# Editing an antibody Fv against a fungal NTPase-associated domain

The target is the NACHT-NTPase and P-loop NTPases N-terminal domain-containing protein of Xylaria bambusicola, possibly just one domain of it. The site is mostly helical, with acidic, basic and hydrophobic side chains.

Target sequence: MEGFAALGVVVNVAQVLEYGFKLLQKSGNLRDVGVLDPDLDNDARRVRTLAASLSTQALPTSHEGLQNLALQCVEVSAELIEELDALRVTDPKSKRQRVMAIWKSERRKKHIDTLEKRLNSYKTQLNLHLSSLSR

Starting Fv: VH: QVQLQQSGAELVKPGASVKLSCKASGYFNPFRPFNWVRQRPEQGLEWIGWIQFIYDARQYNEKFKGKATLTTDTSSSTAYMQLSRLTSEDSAVYFCARLAGDYRLAYWGQGTLVTVSA VL: DIVMTQSPATLSVTPGDRVSLSCRASQSIGVFVHWYQQKSHESPRLLIKYANYLLSGIPSRFSGSGSGSDFTLSINSVEPEDVGVYYCQNSNELPITFGAGTKLELK

Here is the predicted structure of the unmutated complex.
Amino acid sequence: MEGFAALGVVVNVAQVLEYGFKLLQKSGNLRDVGVLDPDLDNDARRVRTLAASLSTQALPTSHEGLQNLALQCVEVSAELIEELDALRVTDPKSKRQRVMAIWKSERRKKHIDTLEKRLNSYKTQLNLHLSSLSR
Amino acid sequence: QVQLQQSGAELVKPGASVKLSCKASGYFNPFRPFNWVRQRPEQGLEWIGWIQFIYDARQYNEKFKGKATLTTDTSSSTAYMQLSRLTSEDSAVYFCARLAGDYRLAYWGQGTLVTVSA
Amino acid sequence: DIVMTQSPATLSVTPGDRVSLSCRASQSIGVFVHWYQQKSHESPRLLIKYANYLLSGIPSRFSGSGSGSDFTLSINSVEPEDVGVYYCQNSNELPITFGAGTKLELK
């Protein structure tokens, strides 16, 4: 009974995680911050909004872990948005800022790897919740 | 856990400049911006701007453009804010703070009192 | 810029009172608001993230609610140590903006 209500949340969290992985992959491959894909920023904000909506859904106390996973997805999307904000060049003609962002691309890829590892951890926790529900 | 240590109190004359520092100790994520917040006596919190080490990216609250200049020293994990052309209106406590995500200011320095007095 | 309007400016209370502090955003910001407590001569302290999530170590007498443009911080039984100023903060977009604060004081 509680398991059927929580299954919908599990599916929605899984969708947010999958979307988050795609966003991180696109963010890690950026080469020119002066041509920031506006769809990437919109997608990251959409993930943040959807994850926050899931994190505030009322569930029985036995499913508190699912709400915590949704909140953790908000945190990852927020970290990505912060990085996208830092990559956004306020003066598109600033060669120094563009060169600095490109030169730091390896550090960006390492940061994205850390976020992906966190999403993988959440995906594992989600699968444990799904397994628990089917029992 | 990051800790933020700010420089000591400043007593300066009108027209002068002052440079405040905020040093991070412990582990910190260099992609997280350092933020500066002003609190004048008996008043609320005003966001001044942020600076991010990795991309050398800065954004200022429009109110503080021309007044505040943000810089960093990556080797010492230190953020700096220079305040120019000081007036009595600039007398305040200045906090540095670091984001924990989604513009949350989860880690705060102890504040630096700046007093501008003739 | 998103303007955060807090009311009342000052709230005088007796220990044990249930209180509510209001924060209104100038446009809808979903649940993207944070709340801070600042005690006299201290740095601000983050209390609540995302409108209603209480941070670890914050007493359970604190709670938050609201979405869209109207938000509330509640204390269900005020204690003397709760004296201070409470700020709400827009987290939906830059620039970071705070309300003017609500001062909680004892009668």
């Amino acid at each position: 009974m509680e398991g059927f209500a929580a299954l919908g949340v599990v599916v929605n969290v899984a969708q947010v995680l999958e979307y988050g992985f795609k966003l991180l992959q696109k963010s890690g491959n950026l080469r020119d911050v002066g041509v920031l894909d506006p769809d990437l920023d919109n997608d990251a904000r959409r993930v943040r909004t959807l994850a926050a909506s899931l994190s505030t859904q009322a569930l029985p106390t036995s499913h508190e872990g699912l709400q915590n996973l949704a909140l953790q997805c908000v945190e990852v999307s927020a970290e990505l948005i912060e990085e996208l904000d830092a990559l956004r060049v306020t003066d598109p003609k600033s060669k120094r800022q563009r060169v600095m962002a490109i030169w730091k691309s390896e550090r960006r890829k390492k940061h994205i790897d850390t976020l992906e590892k966190r999403l993988n951890s959440y995906k594992t926790q989600l699968n444990l919740h799904l397994s628990s529900l089917s029992r | 856990q990051v800790q933020l240590q700010q420089s000591g109190a400043e007593l300066v004359k009108p027209g002068a400049s002052v440079k405040l520092s905020c040093k991070a100790s412990g582990y910190f994520n260099p992609f997280r911006p350092f933020n500066w917040v002003r609190q004048r006596p008996e008043q609320g919190l005003e966001w001044i701007g942020w600076i991010q080490f990795i991309y050398d990216a800065r954004q200022y609250n429009e109110k503080f453009k021309g007044k505040a200049t943000l810089t960093t020293d990556t080797s010492s994990s230190t953020a700096y804010m220079q305040l120019s052309r000081l007036t009595s209106e600039d007398s305040a406590v200045y906090f540095c703070a670091r984001l924990a995500g989604d513009y949350r200011l989860a880690y705060w320095g102890q504040g630096t009192l700046v007093t501008v007095s003739a | 810029d998103i303007v955060m309007t807090q009311s009342p400016a000052t709230l005088s209370v007796t220990p044990g009172d249930r209180v509510s502090l209001s924060c209104r955003a100038s446009q809808s910001i979903g649940v993207f608001v944070h709340w801070y407590q600042q005690k006299s001569h201290e740095s601000p302290r983050l209390l609540i993230k995302y409108a209603n999530y209480l941070l670890s170590g914050i007493p359970s007498r604190f709670s938050g609610s609201g979405s869209g443009s109207d938000f509330t911080l509640s204390i269900n039984s005020v204690e003397p140590e709760d004296v201070g100023v409470y700020y709400c903060q827009n987290s939906n977009e830059l620039p970071i903006t705070f309300g003017a604060g609500t001062k909680l004081e004892l009668k």

Every structure, gain, loss and tie described here was computed, not measured. Residues are numbered sequentially along each chain, and those of the antibody are marked VH or VL. The starting Fv, which could not be placed reliably on the target, served as the first running best.

## 1. VH D102->F

This edit replaced a small acid in CDR-H3, which had no dependable contacts yet, with an aromatic ring. Predicted binding deteriorated. The variant's placement was also uncertain, so contacts could not explain the drop, and the starting Fv was kept.

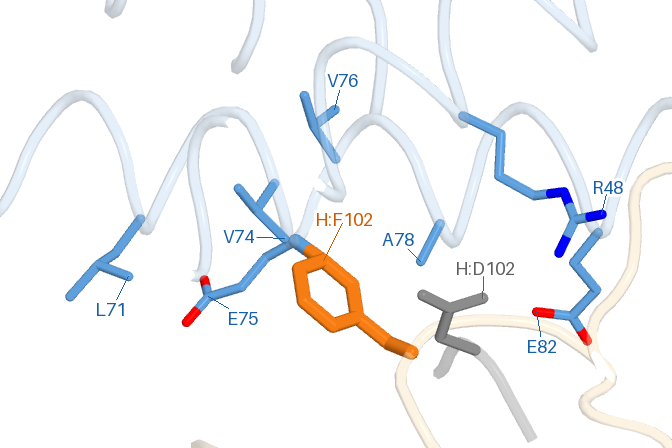
VH D102->F near target R48, A78 and E82, with the old side chain gray, the new one orange and target residues blue. Dashes in these pictures mark polar contacts in a single prediction; some don't hold up in repeat predictions, and the text doesn't count them.

## 2. VH R32->K

VH R32, in CDR-H1, likewise had no assignable partner. The lysine variant's predicted affinity probably rose above the running best. A credible complex emerged, with VH K32 forming a salt bridge to target E82. Both residues are positive, so lysine's more compact tip may simply have fitted this acidic patch better. The edit was carried forward.

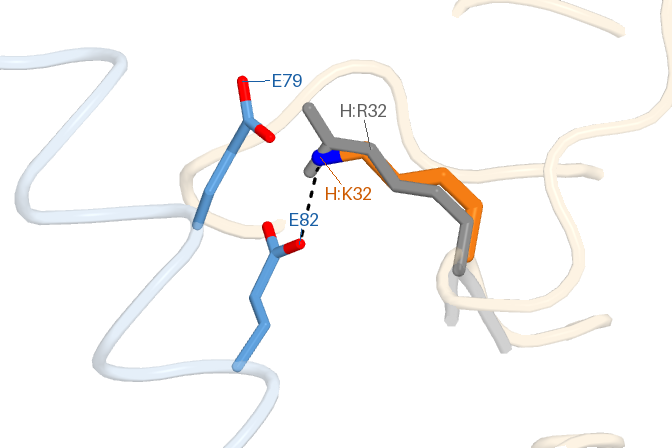
VH R32->K with target E79 and E82.

## 3. VH D102->V

In the new complex, VH D102 lay against target R48 and A78, formed a salt bridge with R48 and made a backbone hydrogen bond to target E82. Valine seemed to hurt predicted binding badly. The Fv lost its defined placement, plausibly because a nonpolar side chain offered the arginine no partner. The edit was dropped.

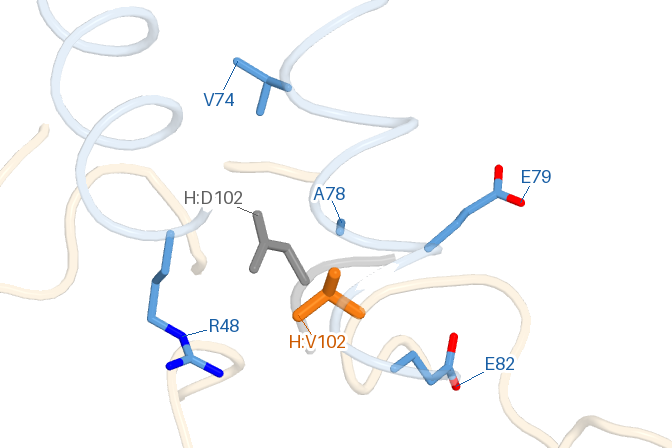
VH D102->V with target R48, A78 and E82.

## 4. VH D102->E

Glutamate kept the charge that paired with target R48 but extended it by a methylene. Modelled binding deteriorated sharply, and no reliable complex remained. Charge alone was evidently insufficient, and the longer chain may not have fitted between target R48 and A78. Aspartate stayed.

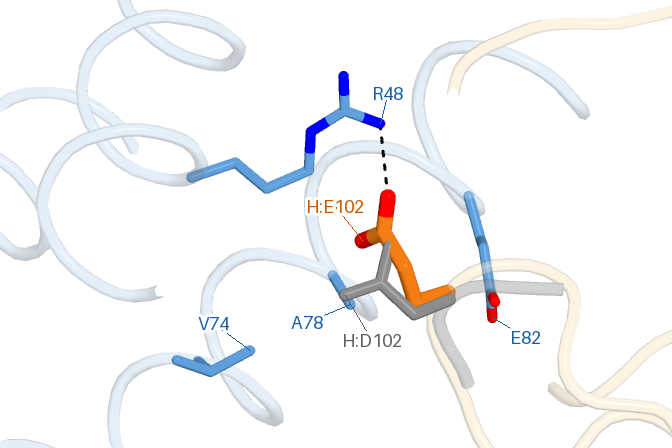
VH D102->E with target R48, A78 and E82.

## 5. VH I54->V + VH Y103->D + VL Y50->F

VH I54 in CDR-H2 grazed target K104 and R107, VH Y103 in CDR-H3 hydrogen-bonded to target D85, and VL Y50 in CDR-L2 rested on target L71 and V74. This variant's expected affinity probably sank far below the running best, and its position became uncertain. An aspartate facing target D85 could have been repelled, but the blame could not be assigned to any single edit. None was kept.

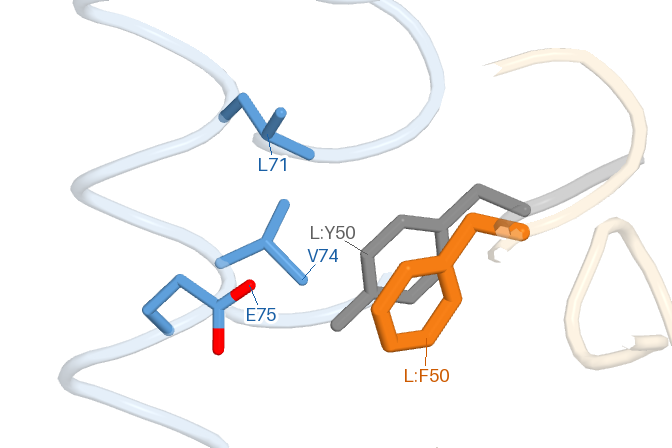
VL Y50->F, laid onto the earlier design's pose, with target L71, V74 and E75.

## 6. VL V31->I

VL V31, in CDR-L1, leaned on target T56. Isoleucine seemed to help predicted binding. It settled against target A52, whose small methyl side chain may have left room for a longer hydrophobic partner. Although VH W50 lost its packing with target D85, and VH D102 its packing with target R48, this design became the running best.

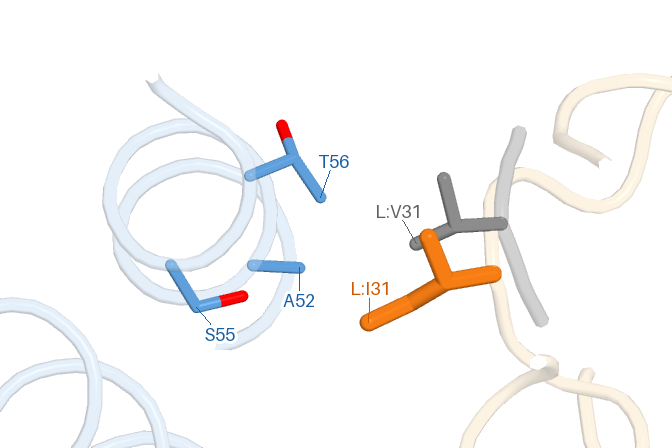
VL V31->I with target A52, S55 and T56.

## 7. VL N92->L

VL N92, in CDR-L3, made a backbone hydrogen bond to target R48. With leucine, computed binding deteriorated greatly. The new residue only brushed R48, while VL Y50 lost a hydrogen bond to target E75 and VH Q59 parted from target V89. Leucine has the same backbone groups, so its nonpolar side chain probably shifted the loop or the whole Fv. Asparagine was retained.

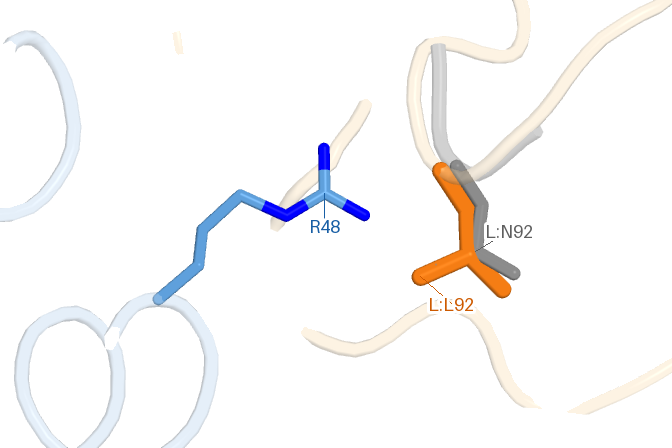
VL N92->L with target R48.

## 8. VL G30->F

VL G30, in CDR-L1, had no persistent contact with the target. The phenylalanine variant's modelled affinity probably rose above the running best. The ring covered target A52 and S53, and VH K32 gained a salt bridge to target E79. Burying these small helical residues apparently outweighed the packing lost by VH F31, Q52 and Q59 against target E83, A86 and V89, respectively. The edit was carried forward.

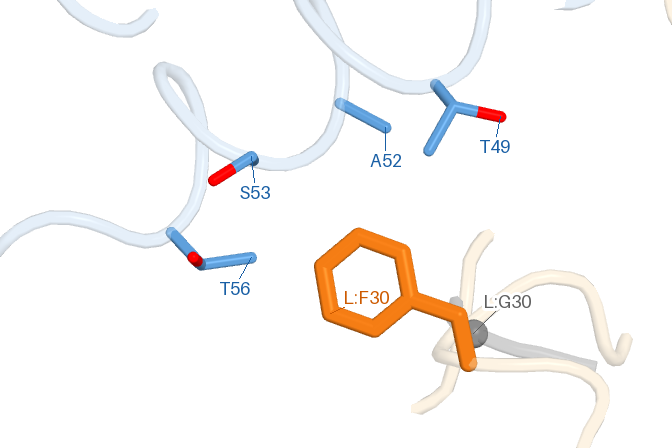
VL G30->F with target T49, A52, S53 and T56.

## 9. VH D102->L

VH D102 still engaged target R48, A78 and E82. Leucine, which branches like aspartate but is nonpolar, seemed to hurt predicted binding severely. The complex was no longer well defined, suggesting that shape could not substitute for a polar group beside R48. The edit was discarded.

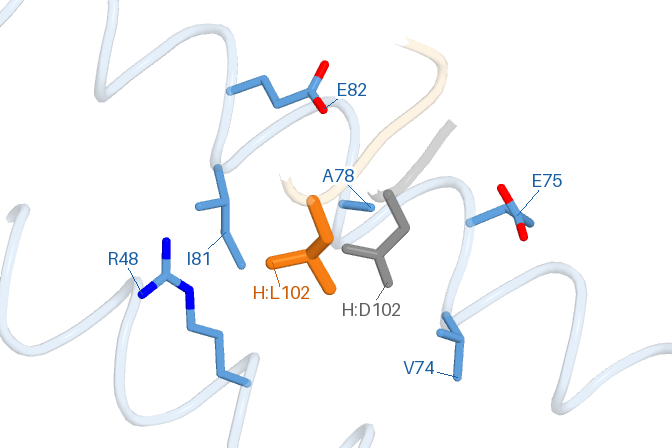
VH D102->L with target R48, A78 and E82.

## 10. VL F32->I

The ring of VL F32, in CDR-L1, lay against target R48 and A52. Predicted binding deteriorated steeply with isoleucine, and the Fv could not be placed with confidence. A flat aromatic face can lie along an arginine in a way that a branched aliphatic chain cannot, which may explain the loss. Phenylalanine stayed.

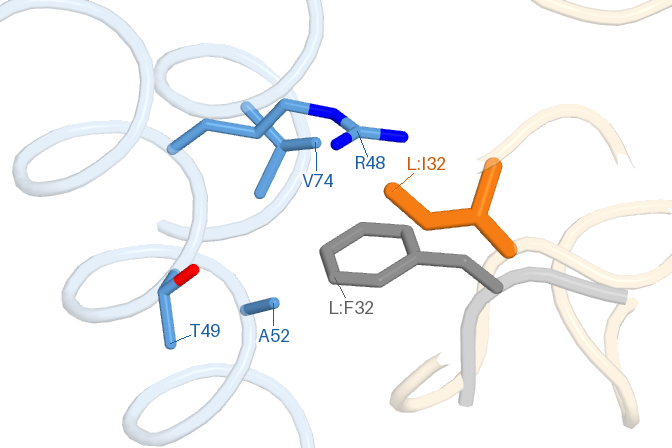
VL F32->I, laid onto the earlier design's pose, with target R48 and A52.

## 11. VH G101->R

VH G101, in CDR-H3, made only glancing contact with target E75 and E82. The arginine variant's computed affinity probably sank far below the running best. The new side chain pressed against target E75 and E79 and formed a salt bridge with E79, but it also approached the positive target R118. VH W50 regained target D85, while VH K32 lost its bridge to E79. Repulsion, or the loss of glycine's backbone freedom, may have outweighed the gains. The edit was dropped.

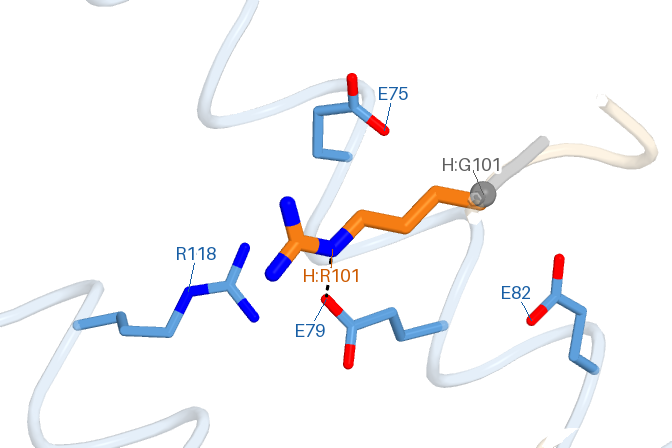
VH G101->R with target E75, E79, E82 and R118.

## 12. VH L99->P

VH L99, in CDR-H3, lightly touched target E82. Proline seemed not to matter for predicted binding, and it made no lasting contact itself. VH F31, Q52 and I54 gained packing with target E83, A86 and W103, respectively, while VH K32 lost its bridge to target E79 and VH Y55 its backbone bond to target K104. These shifts may have cancelled out. The running best was unchanged.

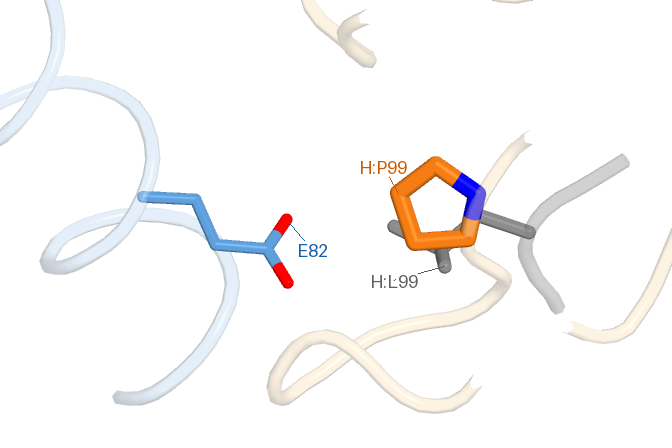
VH L99->P with target E82.

## 13. VH I54->M

VH I54 now rested against target R107. With methionine, modelled binding remained comparable. The flexible chain reached target K104 as well as R107, VH W50 met target D85, and VH Y55 met target R108, but the bridge from VH K32 to target E79 disappeared. Extra contact with mobile, charged side chains may have been worth little. Isoleucine was retained.

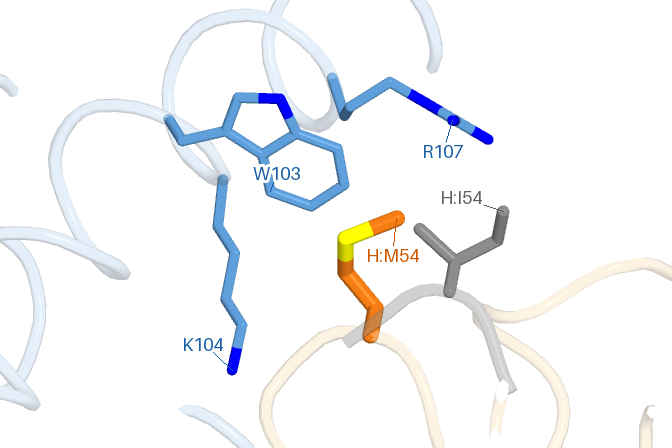
VH I54->M with target W103, K104 and R107.

## 14. VH D102->N

This edit kept aspartate's size but removed the charge behind its salt bridge to target R48. The variant's predicted affinity probably rose above the running best. VH N102 hydrogen-bonded to R48 and preserved both the packing with target A78 and the backbone bond to target E82. VL N92 added a hydrogen bond to R48, and VH K32 and Q59 gained packing with target E79 and D85, respectively. Backbone bonds from VH Y55 to target K104 and from VL S91 to R48 were lost.

Taken with the other substitutions here, this suggested a need for a short polar side chain. A neutral amide may also have been easier to bury near the target's glutamates. The edit was carried forward.

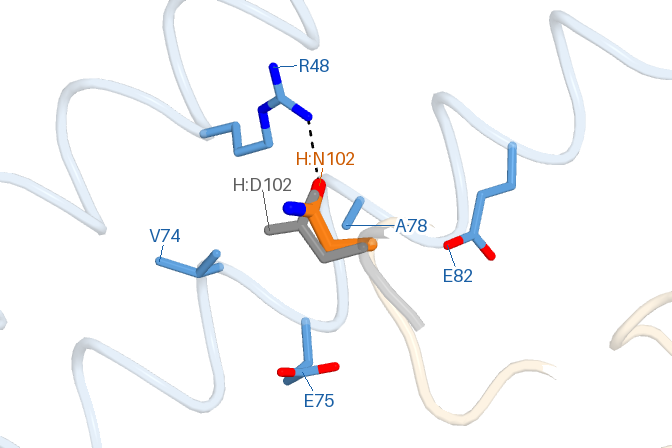
VH D102->N with target R48, E75, A78 and E82.

## 15. VH N29->D + VH I54->F + VL Y53->F

VH N29 in CDR-H1 hydrogen-bonded to target E79, and VH I54 skimmed target W103 and R107. VL Y53 in CDR-L2 touched target L71 and hydrogen-bonded to target S55, including its backbone. Together, the edits seemed to help predicted binding.

VH F54 nestled against target I102, R107 and R108. Its neighbor VH Y55 gained packing with target W103 and a hydrogen bond to R108, and VH F31 regained target E83. VL F53 gave up the hydrogen bonds but lay against S55 and L71. Less favorably, VH D29 sat near the like-charged E79, and VH Q59 lost its packing with target D85. Better aromatic packing might have paid for these costs, but no edit was tested alone. All were kept.

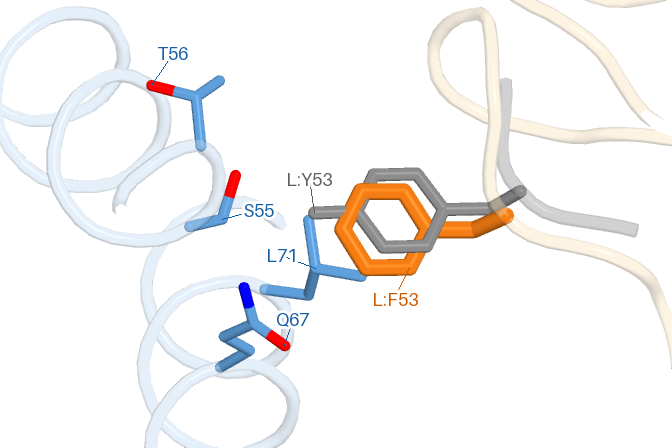
VL Y53->F with target S55, T56 and L71.

## The best design and what the target wants

Design 15 was the best overall, with a confidently modelled interface and far better predicted binding than the start. It carried VH N29->D + R32->K + I54->F + D102->N and VL G30->F + V31->I + Y53->F.

Final Fv: VH: QVQLQQSGAELVKPGASVKLSCKASGYFDPFKPFNWVRQRPEQGLEWIGWIQFFYDARQYNEKFKGKATLTTDTSSSTAYMQLSRLTSEDSAVYFCARLAGNYRLAYWGQGTLVTVSA VL: DIVMTQSPATLSVTPGDRVSLSCRASQSIFIFVHWYQQKSHESPRLLIKYANFLLSGIPSRFSGSGSGSDFTLSINSVEPEDVGVYYCQNSNELPITFGAGTKLELK

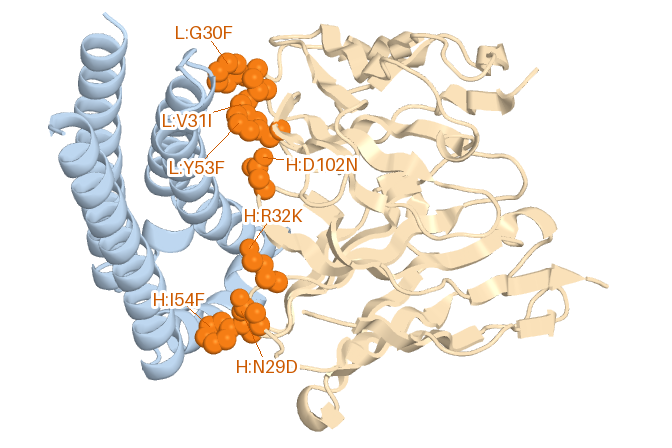
The whole final complex, with the target pale blue, the binder pale orange and side chains that differ from the start as orange spheres.

The predictions favored an interface built around target R48, A52 and E82. Near R48, they preferred a short polar residue at VH 102, with asparagine doing best, alongside asparagine at VL 92 and an aromatic ring at VL 32. Lysine at VH 32 suited the acidic E79 and E82, while phenylalanine at VL 30 and isoleucine at VL 31 covered the small residues around A52.

Other aromatic residues completed the modelled interface, though their individual value was not isolated. VH F54 and Y55 lay around target I102, VH Y103 bonded to target D85, and VL Y50 and F53 met target L71.

The predictions argued against hydrophobic or longer side chains at VH 102, leucine at VL 92, isoleucine at VL 32 and arginine at VH 101. Proline at VH 99 and methionine at VH 54 offered no clear benefit. Like-charge pairs remained between VH D29 and target E79 and between VH R58 and target K95, and these are better read as possible liabilities than as features to copy.